Reading a nanobody interface with a carboxymuconolactone decarboxylase family protein

The starting design was a nanobody (VHH) set against a Rosenbergiella protein of the carboxymuconolactone decarboxylase family, possibly just one domain of it. All structures and outcomes here were computed, so read every binding effect as a prediction.

Target: MSSPLNPLQRAFIPIAVATALGDMPQLDQAIEQGLNQQLPISIAKEVMVHLYAYVGFPRSLNALNTLLTVVKRRKEQGIIDVEGDSSPTPTLQADSLRVGTANQTALVGQPVTGELFEFCPAIDQLLKAHLFGDLFQRPQLSWRDRELSTLCALSVMSVVSSQ

Starting nanobody: QVQLAESGGGLVQPGGSLRLSCSASGGRLIILVMGWYRQAPGKQRELVASILMFFSKDTNYADSVKGRFTISRDNVEKRVYLEMNNLKPEDTAVYYCNAEDVYGQYWGQGTQVTVSS

Numbering runs sequentially along each chain, not by an antibody scheme. The nanobody's CDR1 lay along a target helix, with Ile30 and Leu32 covering the stretch from Leu148 to Ser155. CDR2 reached the target's Leu107, Arg144 and Glu147. In CDR3, Val102 met the target's Ile13, Val17 and Cys152, while Glu100 paired with its Arg10. The target's N-terminal loop rested against the binder's Val33, Leu47 and Ser50.

Each mutant was made from, and compared with, the best design so far, called the parent sequence.

1. The edit was aspartate 58 to leucine, in CDR2, where Asp58 formed a salt bridge with the target's Arg144. Applied to the parent sequence, it was predicted to disfavor binding. No reliable pose emerged, but a hydrocarbon side chain is plausibly a poor neighbor for that arginine's charge.

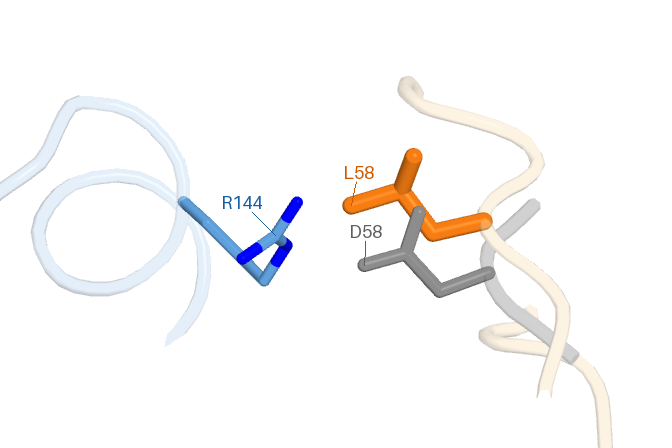
Aspartate 58 to leucine beside target Arg144, with the old side chain gray, the new one orange and target residues blue. Dashes in these pictures mark polar contacts in a single prediction; the description keeps to bonds found in a majority of the models.

2. This mutant combined serine 50 to phenylalanine in CDR2 with asparagine 98 to methionine in CDR3. Ser50 touched the target's Pro4, while Asn98 had no consistent partner. By the model's reckoning, it was a stronger binder, and it became the parent sequence. Both new side chains lay against Pro4, and the binder's Phe54 gained contact with target Arg144. Nonpolar cover probably suited the proline ring, though neither edit could be credited alone.

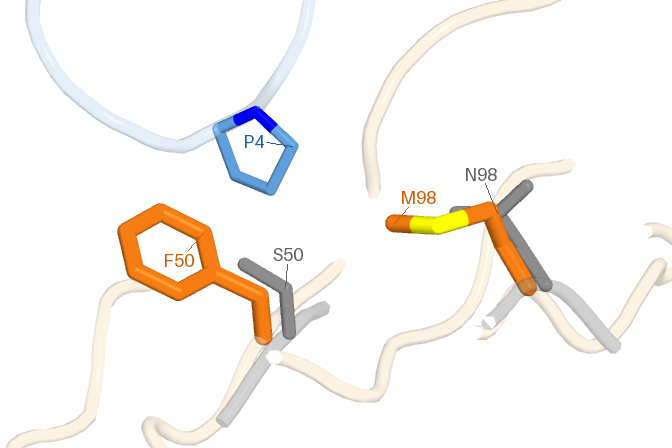
Serine 50 to phenylalanine and asparagine 98 to methionine around target Pro4.

3. Phenylalanine 50 to glycine came with valine 102 to arginine. Phe50 had covered the target's Pro4, and Val102 its Ile13, Val17 and Cys152. Predicted affinity fell sharply. The model could not place this mutant with confidence. Stripping a ring from Pro4 and pushing a charge into a nonpolar patch were both plausible causes.

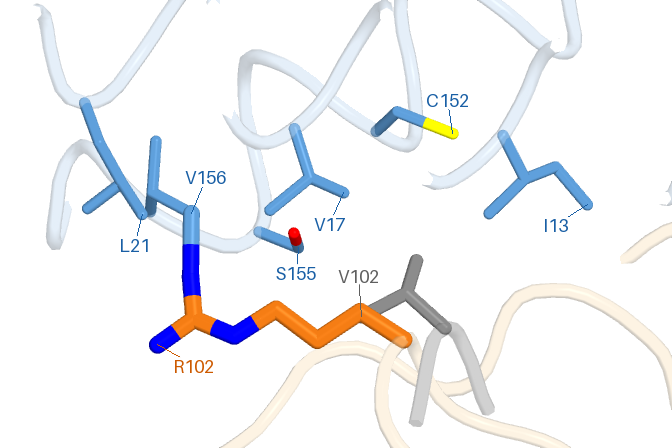
Valine 102 to arginine among target Ile13, Val17, Leu21 and Cys152.

4. Next was arginine 28 to asparagine, in CDR1, where Arg28 only grazed the target's Val159 and Ser162. The edit was predicted to be about neutral for binding, and the parent sequence stayed. Asn28 found no lasting partner, and the binder's Ile30 lost its backbone hydrogen bond to target Ser155, which Val102 now touched. Arg28 had probably contributed little from the rim.

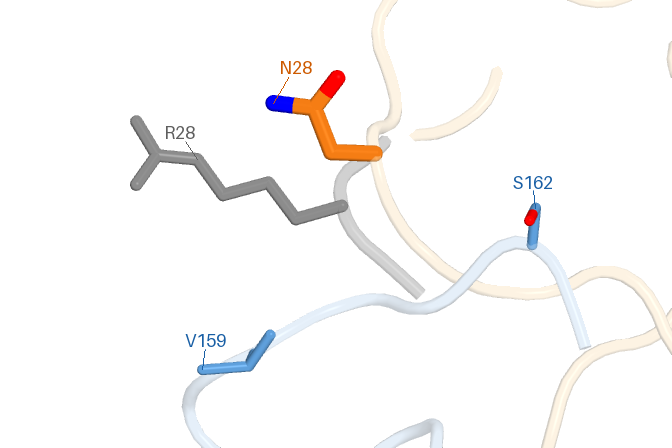
Arginine 28 to asparagine near target Val159 and Ser162.

5. Two CDR2 edits came together, phenylalanine 54 to isoleucine and serine 56 to lysine. Phe54 spanned the target's Arg144, Glu147, Leu148 and Leu151, while Ser56 brushed Glu147. The model rated this mutant a much weaker binder. The pose shifted, Ile54 reached only Leu151, and Lys56 made no steady contact, even with the oppositely charged Glu147. This mutant alone could not show which edit was responsible.

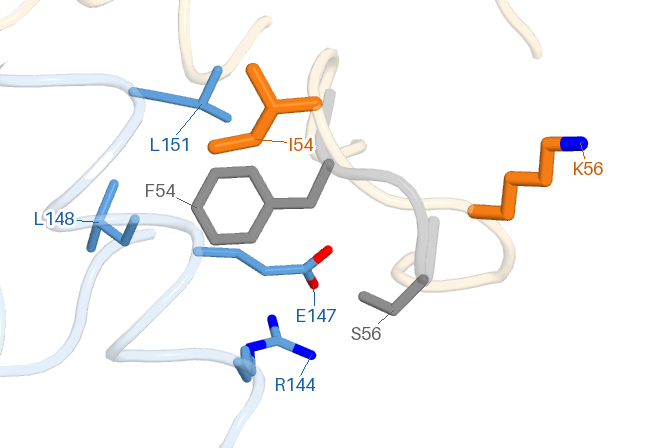
Phenylalanine 54 to isoleucine and serine 56 to lysine by target Arg144, Glu147, Leu148 and Leu151.

6. The edit was tyrosine 103 to serine, in CDR3, where the ring leaned on the target's Val17. Computed affinity was essentially unchanged, and the edit was not kept. Ser103 had no stable contact, suggesting that the ring had been dispensable, perhaps because Val102 already covered Val17.

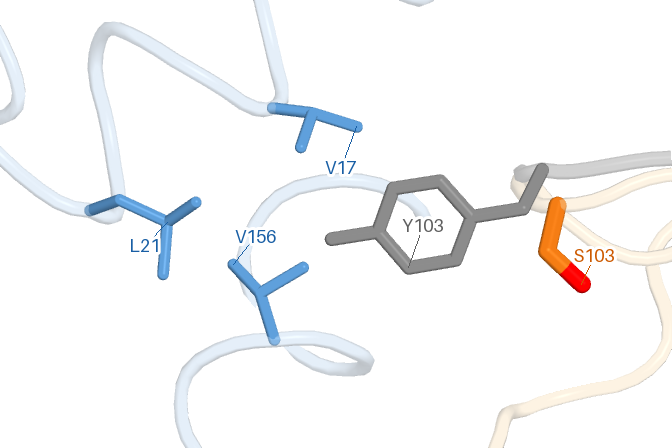
Tyrosine 103 to serine near target Val17, Leu21 and Val156.

7. Phenylalanine 54 to isoleucine was tried alone, again replacing the ring over the target's Arg144, Glu147, Leu148 and Leu151. It favored binding in the prediction, giving a new parent sequence. Ile54 kept those partners except Leu151. The binder's Ser56 gained backbone and side-chain hydrogen bonds to target Glu147, and Leu32 reached target Cys152. The smaller side chain probably let CDR2 settle closer, which pointed to Lys56 as the trouble in mutant 5.

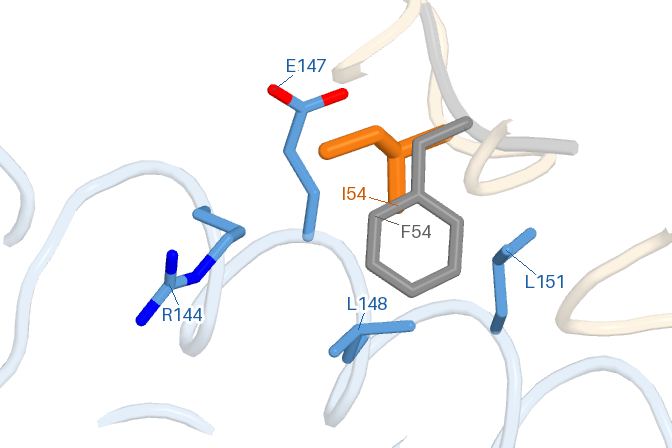
Phenylalanine 54 to isoleucine against target Arg144, Glu147, Leu148 and Leu151.

8. The edit was aspartate 58 to glutamine, at the residue that both lay against the target's Arg144 and paired with its charge. By the model's reckoning, this was a far weaker binder. The nanobody moved, leaving Gln58 skimming target Pro4, while Ile30 and Leu32 lost contacts along the helix. As with leucine, a neutral residue seemed a poor substitute beside Arg144.

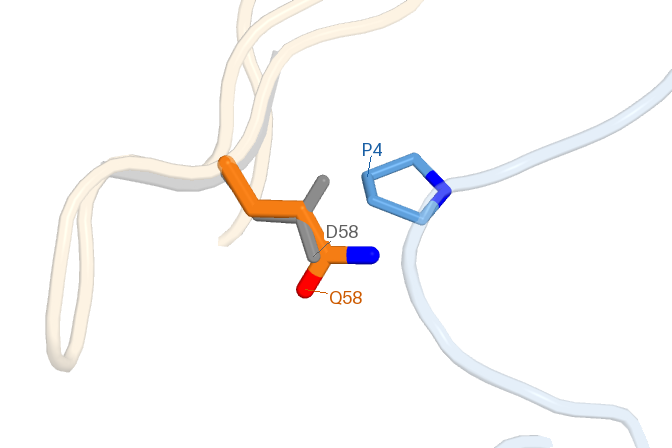
Aspartate 58 to glutamine near target Pro4, with the old binder laid onto the new pose.

9. Isoleucine 54 to arginine replaced the side chain nestled against the target's Arg144, Glu147 and Leu148. Predicted affinity was greatly reduced. Arg54 formed a salt bridge with Glu147 and touched Leu151, but the binder's Phe55 and Ser56 lost their hydrogen bonds to that glutamate. The new ion pair apparently could not repay the loss of those bonds and the nonpolar fit on Leu148.

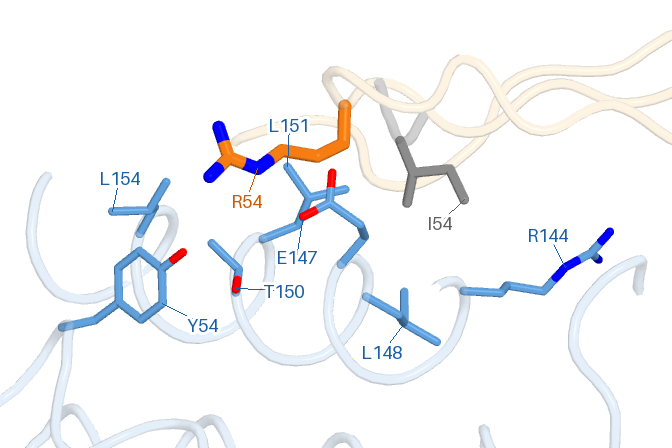
Isoleucine 54 to arginine among target Arg144, Glu147, Leu148 and Leu151.

10. Next came phenylalanine 55 to methionine, in CDR2. Phe55 rested on the target's Leu107 and Val108, and its backbone hydrogen-bonded to Glu147. The edit was expected to disfavor binding. Met55 lay instead against Arg144, Glu147, Leu148 and Leu151, and the binder's Ile30, Leu32 and Leu52 each lost a contact. Leaving the Leu107 patch uncovered was a likely cost.

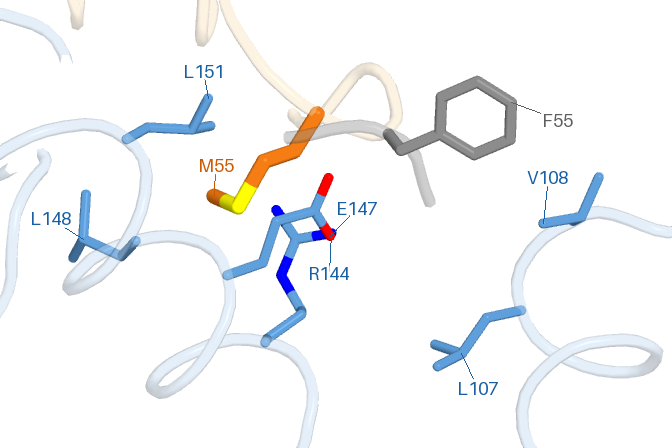
Phenylalanine 55 to methionine with target Leu107, Val108, Arg144, Glu147, Leu148 and Leu151.

11. This mutant paired phenylalanine 50 to methionine with aspartate 58 to glutamate, changing residues that met the target's Pro4 and Arg144 respectively. It was modelled as a weaker binder than the parent sequence. Met50 touched Ser3 and Pro4, and Glu58 kept the salt bridge, but the pose shifted and CDR1 lost contacts with target Leu151, Cys152 and Leu154. Either edit might have caused the slip.

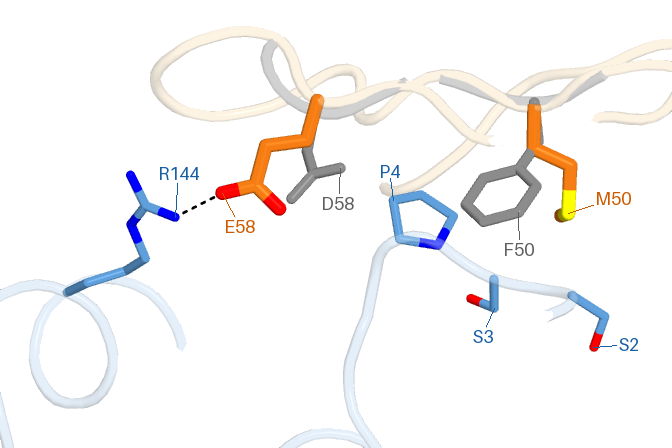
Phenylalanine 50 to methionine and aspartate 58 to glutamate near target Ser3, Pro4 and Arg144, with the old binder laid onto the new pose.

12. Phenylalanine 55 to glycine removed the ring that sat on the target's Leu107 and Val108. Affinity was predicted to drop. Gly55 kept only a glancing contact with target Glu147, without the backbone hydrogen bond. Together with the methionine result, this suggested that the ring's reach to Leu107 mattered.

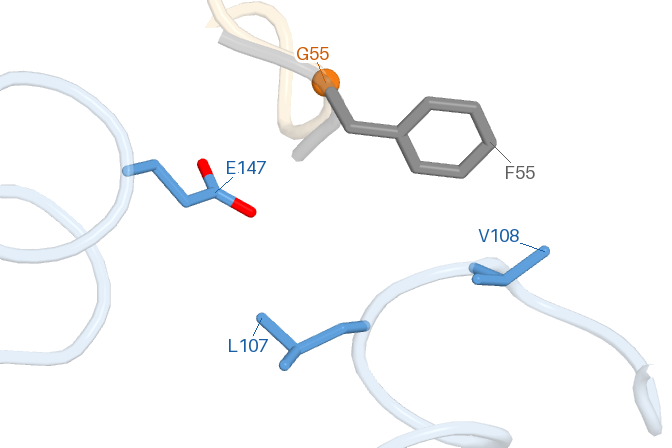
Phenylalanine 55 to glycine near target Leu107, Val108 and Glu147.

13. Phenylalanine 50 to methionine was made alone, at the ring covering target Pro4. In the model, it strongly disfavored binding. Met50 again touched Ser3 and Pro4, the pose again shifted, and CDR1 lost contacts with target Leu151 and Leu154. A flat, rigid ring probably seated the proline better than a flexible chain could. This edit was therefore enough to account for mutant 11, leaving Glu58's own effect uncertain.

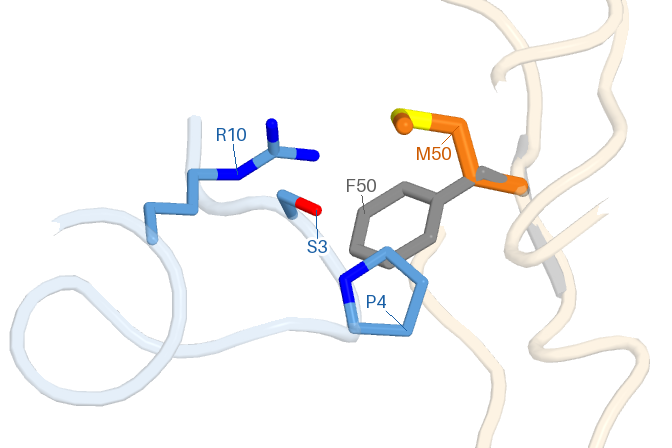
Phenylalanine 50 to methionine near target Ser3, Pro4 and Arg10, with the old binder laid onto the new pose.

14. The edit was leucine 32 to valine, in CDR1, where Leu32 contacted the target's Leu148, Leu151 and Cys152. By the model's reckoning, the mutant bound about as well as the parent sequence, which was retained. Val32 kept only Leu151, and the binder's Asp58 lost its salt bridge. The contacts did not explain why these losses cost so little.

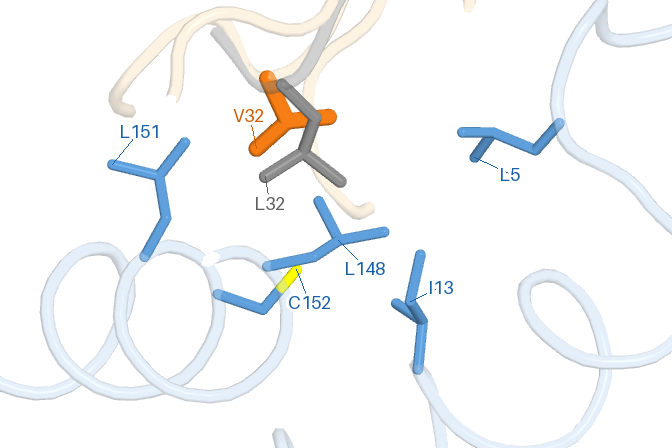
Leucine 32 to valine beside target Leu148, Leu151 and Cys152.

15. Leucine 52 to isoleucine changed a CDR2 residue lying against the target's Arg144. Computed affinity was reduced. Ile52 only brushed Leu5 and Arg144, and the binder's Ser56 lost its hydrogen bonds to target Glu147. Branching closer to the backbone may have nudged the loop out of position.

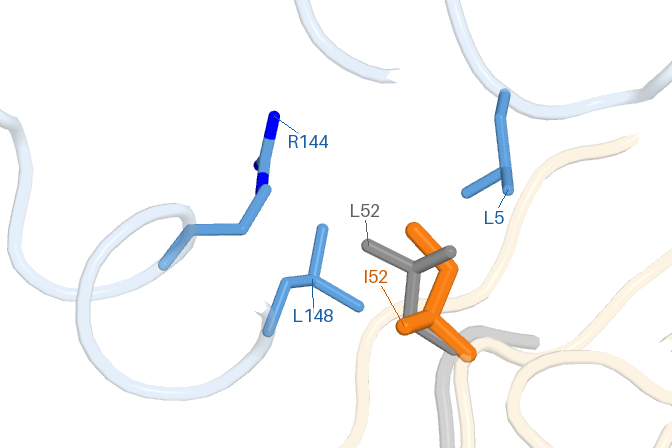
Leucine 52 to isoleucine near target Leu5, Arg144 and Leu148.

16. Next was isoleucine 30 to leucine, in CDR1. Ile30 covered the target's Leu151, Leu154 and Ser155, with a backbone hydrogen bond to the serine. The edit was predicted to disfavor binding heavily. Leu30 kept that bond, but its packing shrank to Leu151, and the binder's Leu52 and Ile54 came away from target Arg144. Its shape probably left too much of the helix uncovered.

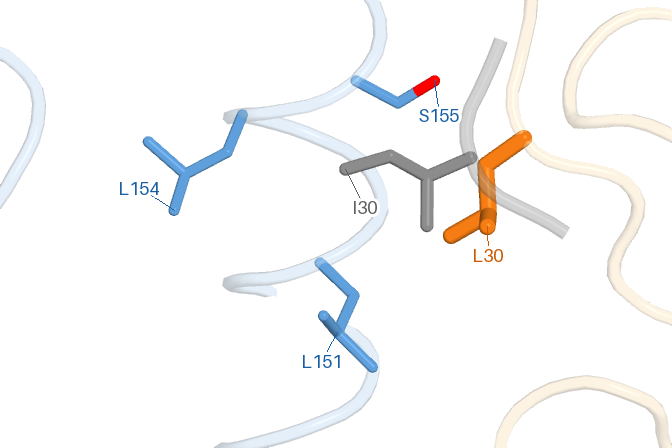
Isoleucine 30 to leucine against target Leu151, Leu154 and Ser155.

17. Isoleucine 30 to tyrosine replaced the same side chain over the target's Leu151, Leu154 and Ser155. The model judged this mutant a stronger binder, and it was carried forward. Tyr30 kept those partners and the backbone hydrogen bond, while the binder's Asp58 lost its salt bridge. The broad ring may have covered the patch more fully, though the contacts alone did not explain the gain.

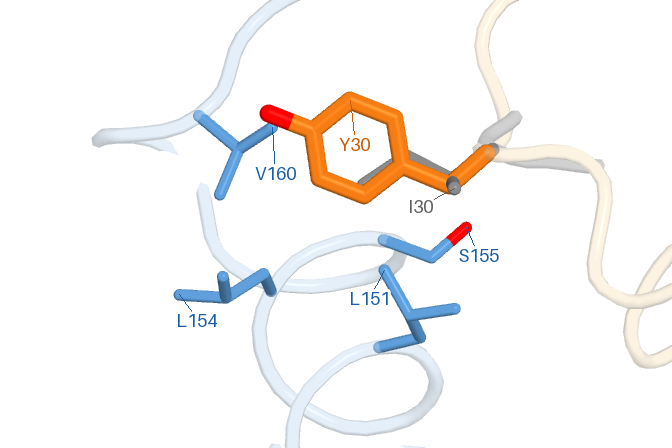
Isoleucine 30 to tyrosine with target Leu151, Leu154, Ser155 and Val160.

Mutant 17 was the best overall, with a confidently modelled interface and far better predicted binding than the start. It carried isoleucine 30 to tyrosine, serine 50 to phenylalanine, phenylalanine 54 to isoleucine and asparagine 98 to methionine.

Final nanobody: QVQLAESGGGLVQPGGSLRLSCSASGGRLYILVMGWYRQAPGKQRELVAFILMIFSKDTNYADSVKGRFTISRDNVEKRVYLEMNNLKPEDTAVYYCMAEDVYGQYWGQGTQVTVSS

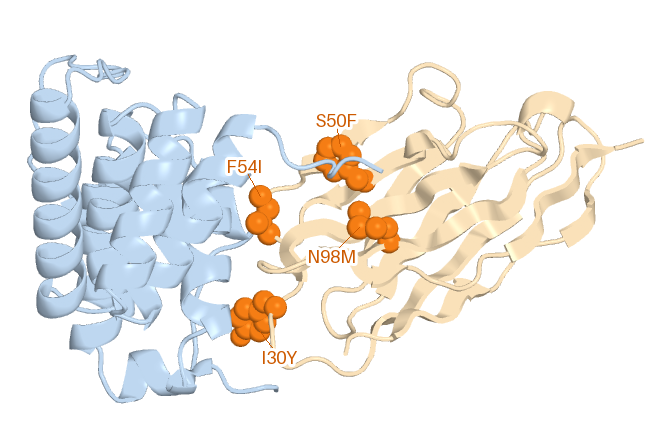
The whole final complex, target pale blue and binder pale orange, with side chains that differ from the start as orange spheres.

For this target, the predictions favored nonpolar side chains of particular shapes. Binder position 30 needed to span the target's Leu151, Leu154 and Ser155, which tyrosine did best. Target Pro4 was best served by Phe50, accompanied by Met98. In CDR2, the preferred set was Leu52, a compact Ile54, Phe55 reaching target Leu107, and a small Ser56 hydrogen-bonding to target Glu147. Aspartate remained the choice at 58, beside target Arg144, although its salt bridge was not always present. Val102 fitted the nonpolar patch around target Ile13 and Val17, but was never changed alone. Positions 28, 32 and 103 tolerated the smaller residues tried.

The predictions argued against arginine at 54, probably lysine at 56, neutral replacements at 58, and losing the rings at 50 or 55. Even swapping leucine and isoleucine at 30 or 52 was unfavorable, so matching hydrophobicity was not enough without matching shape.